User: The target is hydrolase ydeN from Corynebacterium.

Target sequence: MHFYIVHGYQASPDSHWFPWLEQRLTADGQHAVHTIALPDPNAPKLDEWVEAILNEIGRPDSDTCIITHSLGGIALLHYLTALEGEWELPGLFIVSGFVEKLRVIPELDEFIGQAHVDLPAIKPHIAHTEVFVSTNDILVDPVLTQQLADALSATPITIHEAGHFLESDGYTEFPQLGERLTQWLRSL

Starting binder: QDLSGMSQEEMIKTYRDIAENDKNPEIREWAQYALDAALKLQGNPAKFAEYKHHFAKALESIFEAERQ

Predicted structure:
């Protein structure tokens, strides 16, 4: 598998649990993992993020799995919506994702408002989706992430008091995500 | 403009006043949401300090919406 990690607002490839997950997924030498370095993460622009995602992933295929965190989720879903022709995505793992504006982070309203996400159009191309929800996420209302999971007919996985899955919330490792990825890979 | 100098208590008081008294029901709902989020952090000053910039920006955006 080729794994891609799409980070969120104010993050980088070195943030939070991303390095830990890369190490875990590459440990047996059977997979490649790449956390995409998204441009200007402190002042993000949708078109620049989507271009970076397209340049790194190209077109998903039978060897592709994508993992998103926060704002990276809607950027990725926009990228998938914009794809033309045939593509497939074996796995999509969304951590605290959303497709609506965030009441507590209105500085992201332009980014979010410019996104075009057609979940019914992209859903048939995705073989497996899992969505992770934190019960006490202050930045992304858990209801928004649950609604996204429902729209994707995904299995929501609720993690008790995980905050926003940040390093400052104790997430330098993410064993629940790691365990789900391991089980999913075994089911292939 | 830049409300990041407000204390946690001042932000909570300001959000509460807007949530209770603003003439626009959409602004009351927005302020109530932000108030509830800020109140969840009252026992965690380190996390509030981390998110303070977001609360300040949300309050600036509410004031901008009130001017329209």
């Amino acid at each position: 598998m080729h794994f891609y990690i799409v980070h969120g607002y104010q993050a980088s490839p070195d943030s939070h649990w991303f390095p830990w997950l890369e190490q875990r997924l590459t440990a047996d030498g059977q997979h490649a993992v790449h956390t995409i370095a998204l441009p200007d993460p402190n002042a993000p622009k949708l078109d620049e993020w989507v271009e970076a995602i397209l340049n790194e992933i190209g077109r998903p295929d039978s060897d592709t799995c994508i993992i998103t965190h926060s704002l990276g989720g809607i950027a990725l879903l926009h990228y998938l919506t914009a794809l033309e022709g045939e593509w497939e995505l074996p796995g999509l793992f969304i951590v605290s994702g959303f497709v609506e504006k965030l009441r507590v982070i209105p500085e992201l309203d332009e980014f979010i408002g410019q996104a075009h996400v057609d979940l019914p159009a992209i859903k048939p191309h995705i073989a497996h989706t899992e969505v992770f929800v934190s019960t006490n996420d202050i930045l992304v209302d858990p209801v928004l992430t649950q609604q996204l999971a429902d729209a994707l007919s995904a299995t929501p996985i609720t993690i008790h008091e995980a905050g926003h899955f940040l390093e400052s919330d104790g997430y330098t490792e993410f064993p629940q995500l790691g365990e789900r990825l391991t089980q999913w890979l075994r089911s292939l | 403009q830049d409300l990041s100098g407000m204390s946690q208590e001042e932000m909570i008081k300001t959000y509460r006043d807007i949530a209770e008294n603003d003439k626009n029901p959409e602004i009351r709902e927005w302020a109530q949401y932000a108030l509830d989020a800020a109140l969840k952090l009252q026992g965690n000053p380190a996390k509030f300090a981390e998110y303070k910039h977001h609360f300040a920006k949300a309050l600036e955006s509410i004031f901008e919406a009130e001017r329209q």

Expert: All structures and binding outcomes here are computed predictions, not measurements.

User: Does the binder gain or lose affinity with Leu41Val+Glu50Lys+Lys57Asn+Ala58Phe?

Expert: It loses much of its predicted affinity, so the starting binder remains the template. In that template, Leu41 of helix 2 rests against target Ile138. On helix 3, Glu50 hydrogen-bonds to target Ser168, Lys57 lies along Glu107, and Ala58 fits against Val104 and Pro106. The mutant has no reliable placement. A bulky ring at 58 may crowd the interface, but all four contacts change together.

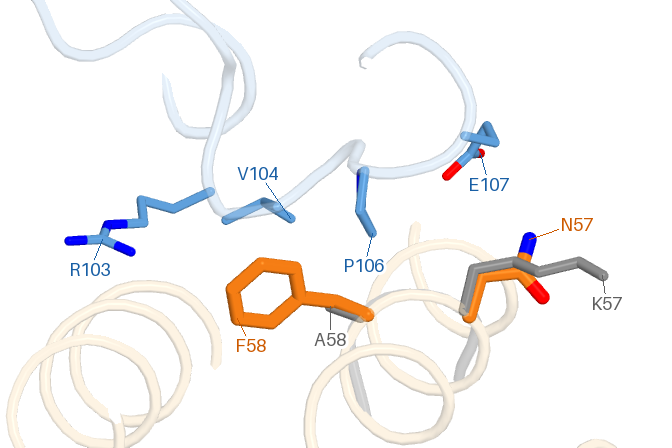
Ala58Phe and Lys57Asn overlaid on the template's pose near target Val104, Pro106 and Glu107, with old side chains gray, new ones orange and target residues blue. The close-ups each come from a single predicted structure, whose polar contacts are dashed; a bond that most other predictions lack is treated as absent in the text.

User: How does predicted affinity change with Glu29Gly+Lys47Ile+Phe55Glu+Lys57Asn?

Expert: It falls sharply, and no dependable complex emerges. Isoleucine cannot reproduce the hydrogen bond from Lys47, on helix 3, to target Ser168, or its salt bridge with Asp169. Glutamate puts a charge where Phe55 meets hydrophobic target Val104, and glycine may loosen helix 2. Any of these could contribute.

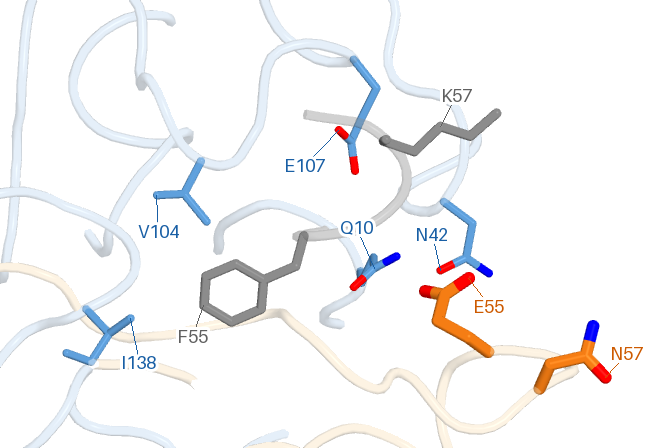
Phe55Glu and Lys57Asn overlaid on the template's pose near target Val104, Glu107 and Ile138.

User: Is Ala34Asn+Lys57Phe worth pursuing for binding?

Expert: Yes, it is predicted to bind better and becomes the template. Ala34 on helix 2 has no lasting contact, whereas Asn34 hydrogen-bonds to the backbone of target Arg103 and touches Val104. Phe57 keeps lysine's contact with target Glu107 and adds Pro106, whose ring is a good partner for aromatic side chains. Binder Trp30 now reaches that proline too. Both substitutions plausibly tighten the grip on this stretch, though their shares cannot be separated.

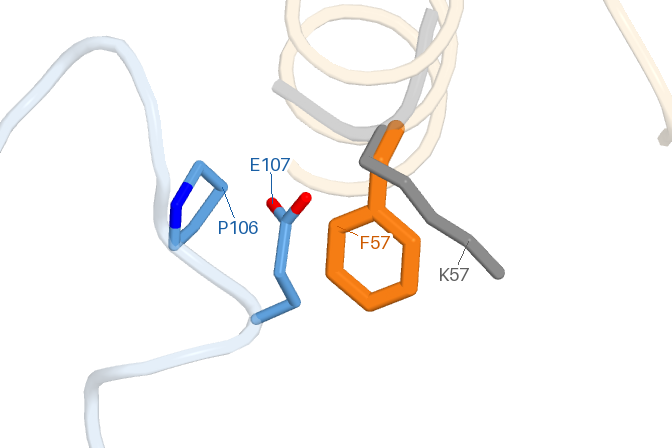
Lys57Phe beside target Pro106 and Glu107.

User: Does Ile18Val+Asn24Asp+Ser61Glu make a better or a worse binder?

Expert: Neither; predicted binding stays comparable, and the template stands. Position 18 in helix 1 and position 24 in a loop do not engage the target before or after. Glu61 on helix 3 touches target Pro106 as serine does, suggesting room for a longer side chain there.

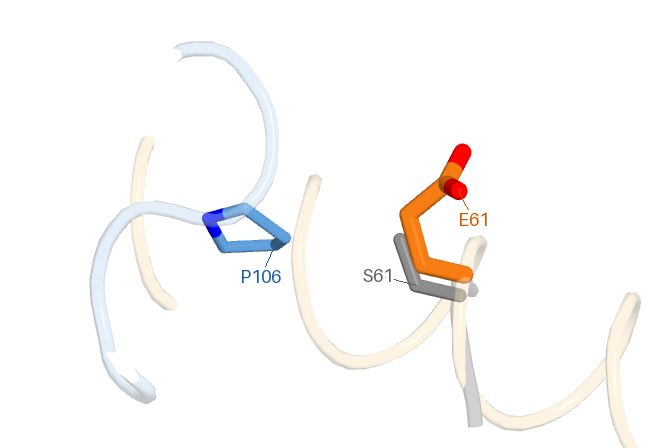
Ser61Glu beside target Pro106.

User: Might His53Leu+Phe57Tyr+Ala58Phe be expected to bind more poorly?

Expert: Yes, much poorer binding is expected. Tyr57 keeps the contacts with target Pro106 and Glu107, and Leu53 gives up only a faint one with Gln10. But Phe58 merely grazes target Pro106, where alanine sits snugly. Binder Trp30 also loses that proline, and Asn34 loses target Val104. I infer that the larger ring pushes the surfaces apart, although it is not tested alone.

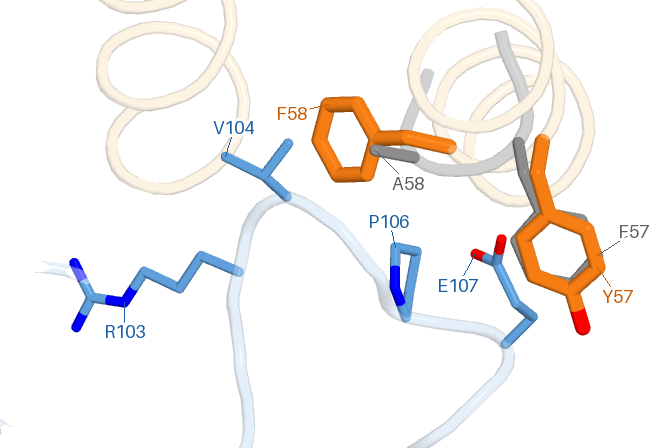
Phe57Tyr and Ala58Phe near target Val104, Pro106 and Glu107.

User: Is affinity gained or lost with Glu29Arg+Tyr33Glu+His54Glu+Ala58Ser?

Expert: The prediction is a heavy loss, with no settled binding position. In the template, Tyr33 on helix 2 lies against target Arg103 and Val104 and hydrogen-bonds to Asp141. His54 on helix 3 touches target Ile105 and hydrogen-bonds to Glu107. Glutamates would face those two acidic partners, while Arg29 would approach target Arg103, so repulsion is a plausible cause.

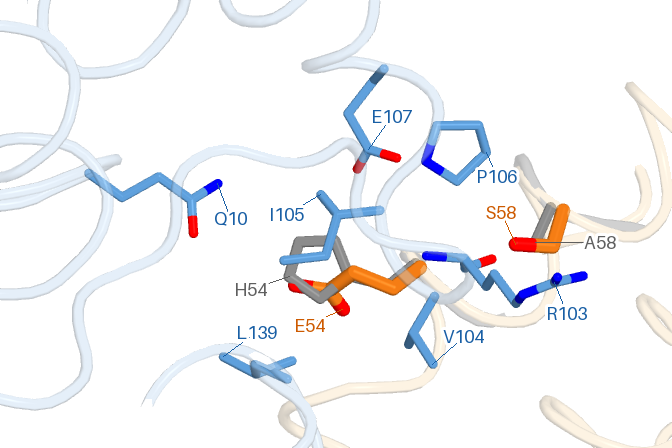
His54Glu and Ala58Ser overlaid on the template's pose near target Ile105, Pro106 and Glu107.

User: What happens to predicted affinity with Gln8Leu+Glu29Asp?

Expert: It holds steady, so neither substitution is kept. Position 8 in helix 1 stays off the interface. Asp29 on helix 2 forms a salt bridge with target Arg103, which glutamate only brushes, and binder His53 gains a hydrogen bond to target Gln10. These bonds may add little because water competes for surface polar groups.

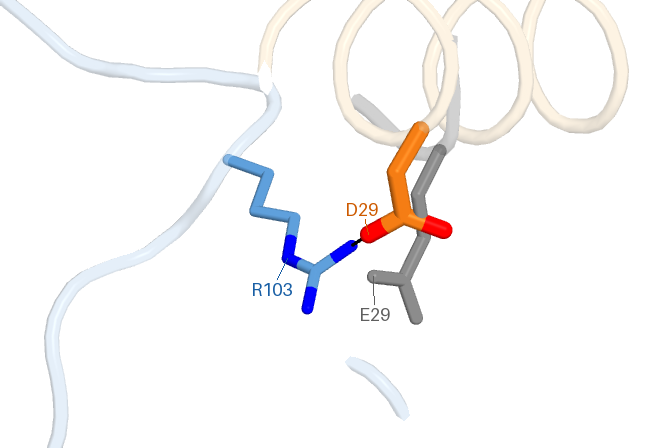
Glu29Asp beside target Arg103.

User: Is Glu29Asn+Lys47Gly+Phe55Tyr a mutant to pursue?

Expert: No, it is predicted to bind far worse and cannot be placed with confidence. Glycine removes the side chain linking position 47 to target Ser168 and Asp169, and may weaken helix 3. Tyr55 adds a hydroxyl near hydrophobic target Val104 and Ile138. Glu29 has little contact to lose, so I suspect the other two positions more.

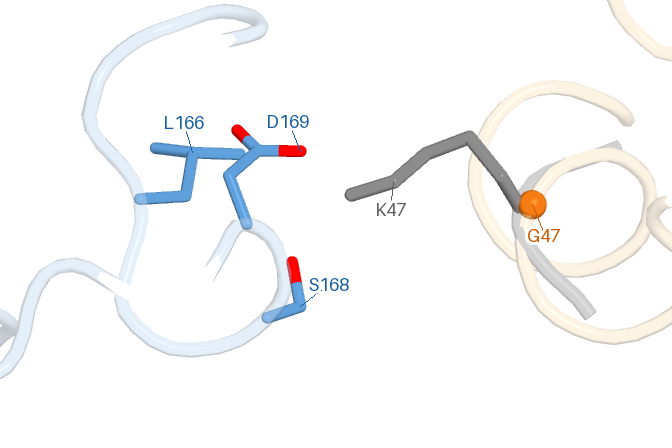
Lys47Gly overlaid on the template's pose near target Leu166, Ser168 and Asp169.

User: Is the binder better or worse with Tyr33Ile+Lys47Thr+His54Ala?

Expert: Worse, by prediction. Ile33 keeps target Arg103 but loses Val104 and Asp141. Thr47 hydrogen-bonds to target Ser168 and Asp169 without lysine's salt bridge, and Ala54 keeps target Ile105 but cannot bond to Glu107. Binder Asn34 and Tyr51 also slip off target Val104 and Ile138, respectively. New contacts, from binder Ala37 to target Val104 and binder Asn44 to target Ser168 and Asp169, apparently fail to compensate.

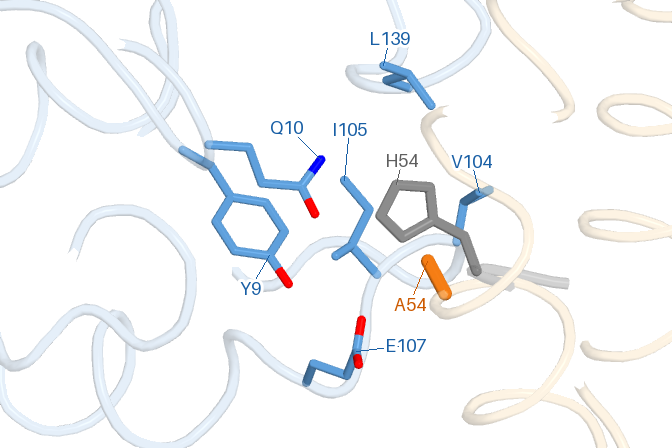
His54Ala near target Val104, Ile105 and Glu107.

User: Should I expect poorer binding from Glu29Asp+Lys47Arg+Tyr51Leu+Phe57Gln?

Expert: Yes, far poorer binding is predicted, with no trustworthy arrangement of the pair. Helix 3 gives up two rings: Tyr51, which covers target Ile138 and Leu139, and Phe57, which covers Pro106 and Glu107. Arg47 preserves the positive charge but changes its shape. Asp29 is tolerated in an earlier mutant, so the cause probably lies among the other three.

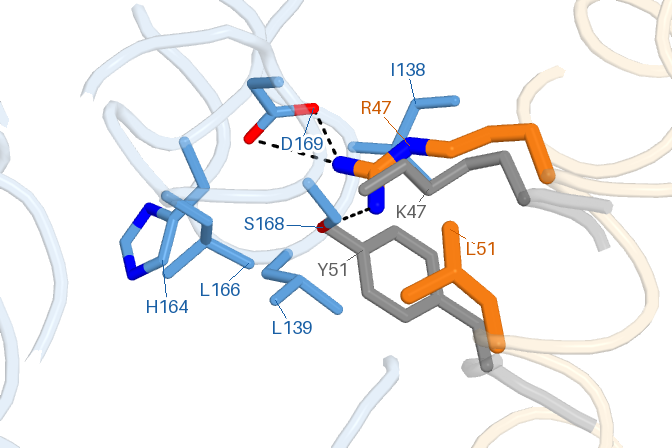
Lys47Arg and Tyr51Leu near target Ile138, Leu139, Ser168 and Asp169.

User: Does Ile18Val+Glu29Asp+His53Gly gain or lose affinity?

Expert: It gains predicted affinity and becomes the template. Asp29 again pairs with target Arg103, Val18 stays away from the target, and Gly53 drops histidine's marginal contact with target Gln10. Val18 and Asp29 each appear in earlier mutants with unchanged predictions, so Gly53 or the combination may matter. The contacts do not settle which.

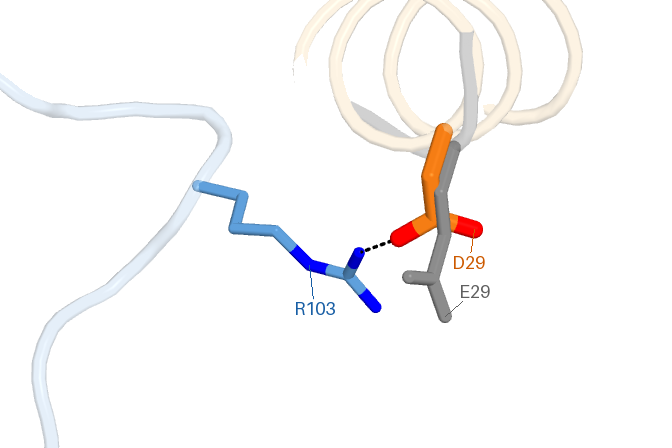
Glu29Asp next to target Arg103.

User: Describe the change in predicted affinity from Tyr33Gly+Ala37Val+Lys47Phe.

Expert: It drops steeply, leaving no credible complex. Glycine strips away the Tyr33 contacts with target Arg103, Val104 and Asp141, while phenylalanine offers neither a charge nor a hydrogen bond to Ser168 and Asp169. Val37 adds a branched side chain, less suited to helix 2, where alanine just skims target Val104 and Ile138.

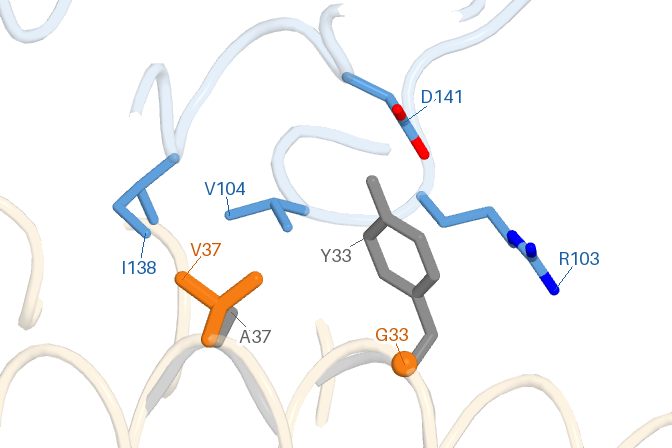
Tyr33Gly and Ala37Val overlaid on the template's pose near target Arg103, Val104, Ile138 and Asp141.

User: Does Asp29Glu+Trp30Arg+Tyr33Ile+Ala58Ile merit pursuing?

Expert: No, predicted binding is much worse, and its position on the target is uncertain. Trp30 on helix 2 hydrogen-bonds to the backbone of target Arg103 and lies against that residue and Pro106. Arginine would put like charges together there. The mutant also removes the Tyr33 ring, alters the salt-bridging Asp29 and enlarges Ala58, so no single cause stands out.

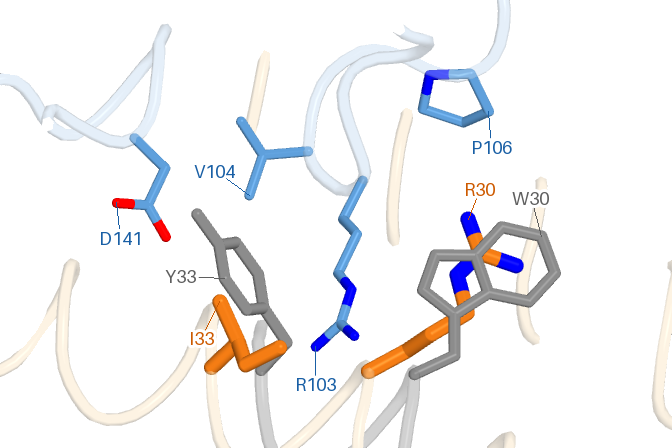
Tyr33Ile and Trp30Arg near target Arg103, Val104, Pro106 and Asp141.

User: Would Asp29Ala+Leu41Lys+Tyr51Val give a better or a worse binder?

Expert: A far worse one in the prediction, with no well-defined pose. Lys41 brings a charge to where leucine meets target Ile138, and Val51 is probably too short to cover Ile138 and Leu139 as tyrosine does. Both could leave this hydrophobic patch poorly buried. Ala29 also forfeits the salt bridge with target Arg103.

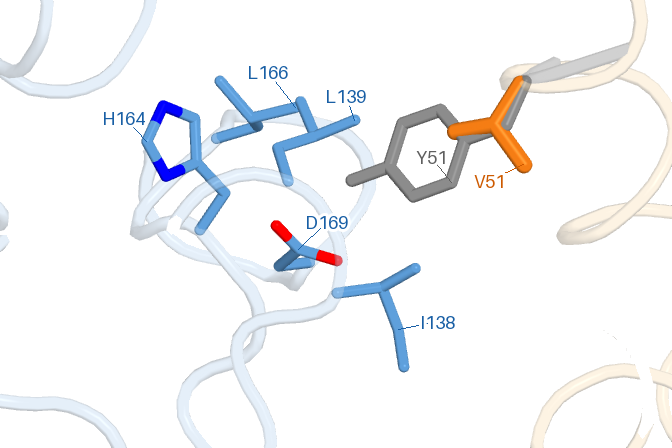
Tyr51Val overlaid on the template's pose near target Ile138 and Leu139.

User: Might Leu3Phe+Gln8Leu+Asp22Ala+Ala38Leu bind more poorly?

Expert: No; it is predicted to bind better and becomes the template. Positions 3 and 22 lie in loops, 8 in helix 1 and 38 in helix 2, and none has a lasting target contact before or after. Binder Asp29 even loses its salt bridge with target Arg103, and Leu41 leaves target Ile138. The contacts do not explain the gain; better packing within the binder is one possibility.

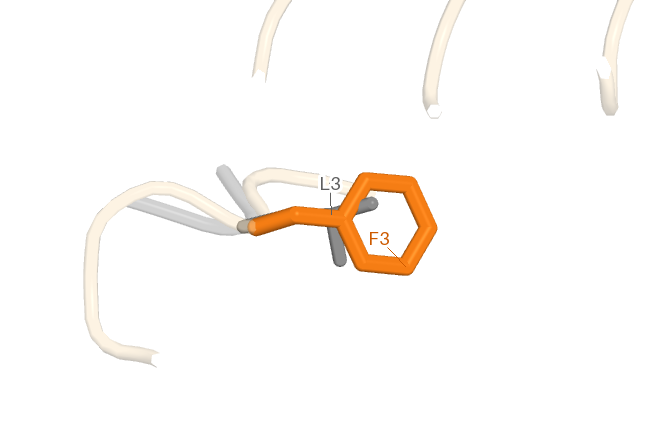
Leu3Phe, with no target residue close enough to be drawn.

User: Does affinity rise or fall with Trp30Leu+Lys47Tyr+Phe57Tyr?

Expert: Predicted affinity falls a long way, and the binder finds no convincing position. Leu30 cannot make tryptophan's hydrogen bond to the backbone of target Arg103, and Tyr47 cannot form a salt bridge with Asp169. Tyr57 keeps its contacts in an earlier mutant, making it the less likely cause.

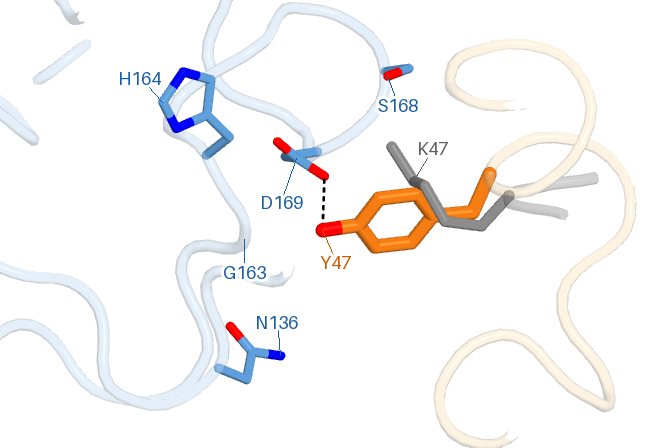
Lys47Tyr near target His164, Ser168 and Asp169.

User: How does predicted affinity respond to Lys47Tyr+Phe55His?

Expert: It falls greatly, again without a reliable complex. Tyr47 removes the charge facing target Asp169, and His55 puts a polar ring where phenylalanine meets target Val104 and Ile138. Every mutant replacing Lys47 fares worse, which suggests it matters, though each carries other substitutions.

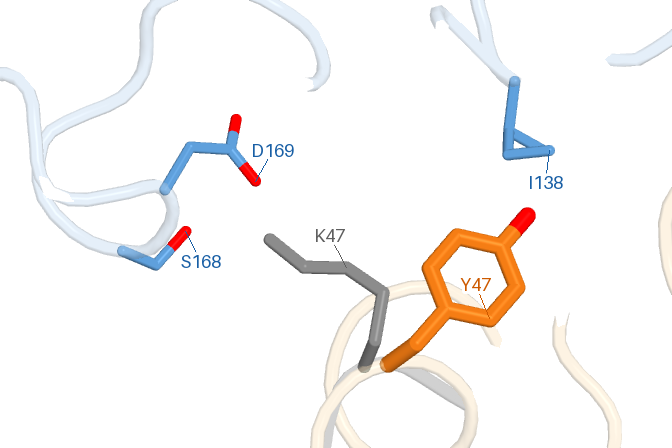
Lys47Tyr overlaid on the template's pose near target Ile138, Ser168 and Asp169.

User: Which design is best overall?

Expert: The one carrying Leu3Phe+Gln8Leu+Ile18Val+Asp22Ala+Glu29Asp+Ala34Asn+Ala38Leu+His53Gly+Lys57Phe. It is predicted to bind far better than the starting binder, through a confidently modelled interface.

Final binder: QDFSGMSLEEMIKTYRDVAENAKNPEIRDWAQYNLDALLKLQGNPAKFAEYKGHFAFALESIFEAERQ

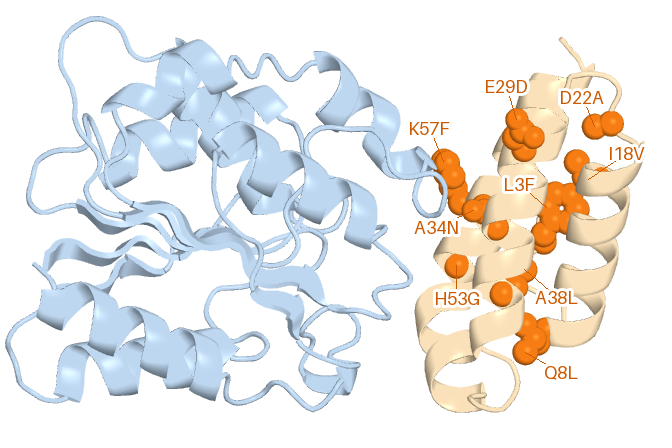
The whole final complex, with the target pale blue, the binder pale orange and side chains that differ from the start as orange spheres.

User: What does this target want from a binder?

Expert: The predictions favor two helices gripping the target from Arg103 to Glu107. On helix 2, that means Trp30 and Asn34 bonding to the backbone of target Arg103, and Tyr33 covering Val104 while bonding to Asp141. On helix 3, it means His54 bonding to target Glu107, with aromatic Phe57 and small Ala58 against Pro106.

They also favor nonpolar cover for target Ile138 and Leu139: the Tyr51 ring meets both, while Phe55 and Lys40 add contact with Ile138. Binder Lys47 supplies a positive charge for target Asp169 and, with Glu50, bonds to Ser168. The salt bridge from position 29 appears dispensable.

The predictions disfavor bulk at 58, acids at 33 and 54, polar side chains at 55, loss of the rings at 30, 33 and 51, and replacing Lys47. Since substitutions always come in groups, these preferences are inferences from combinations.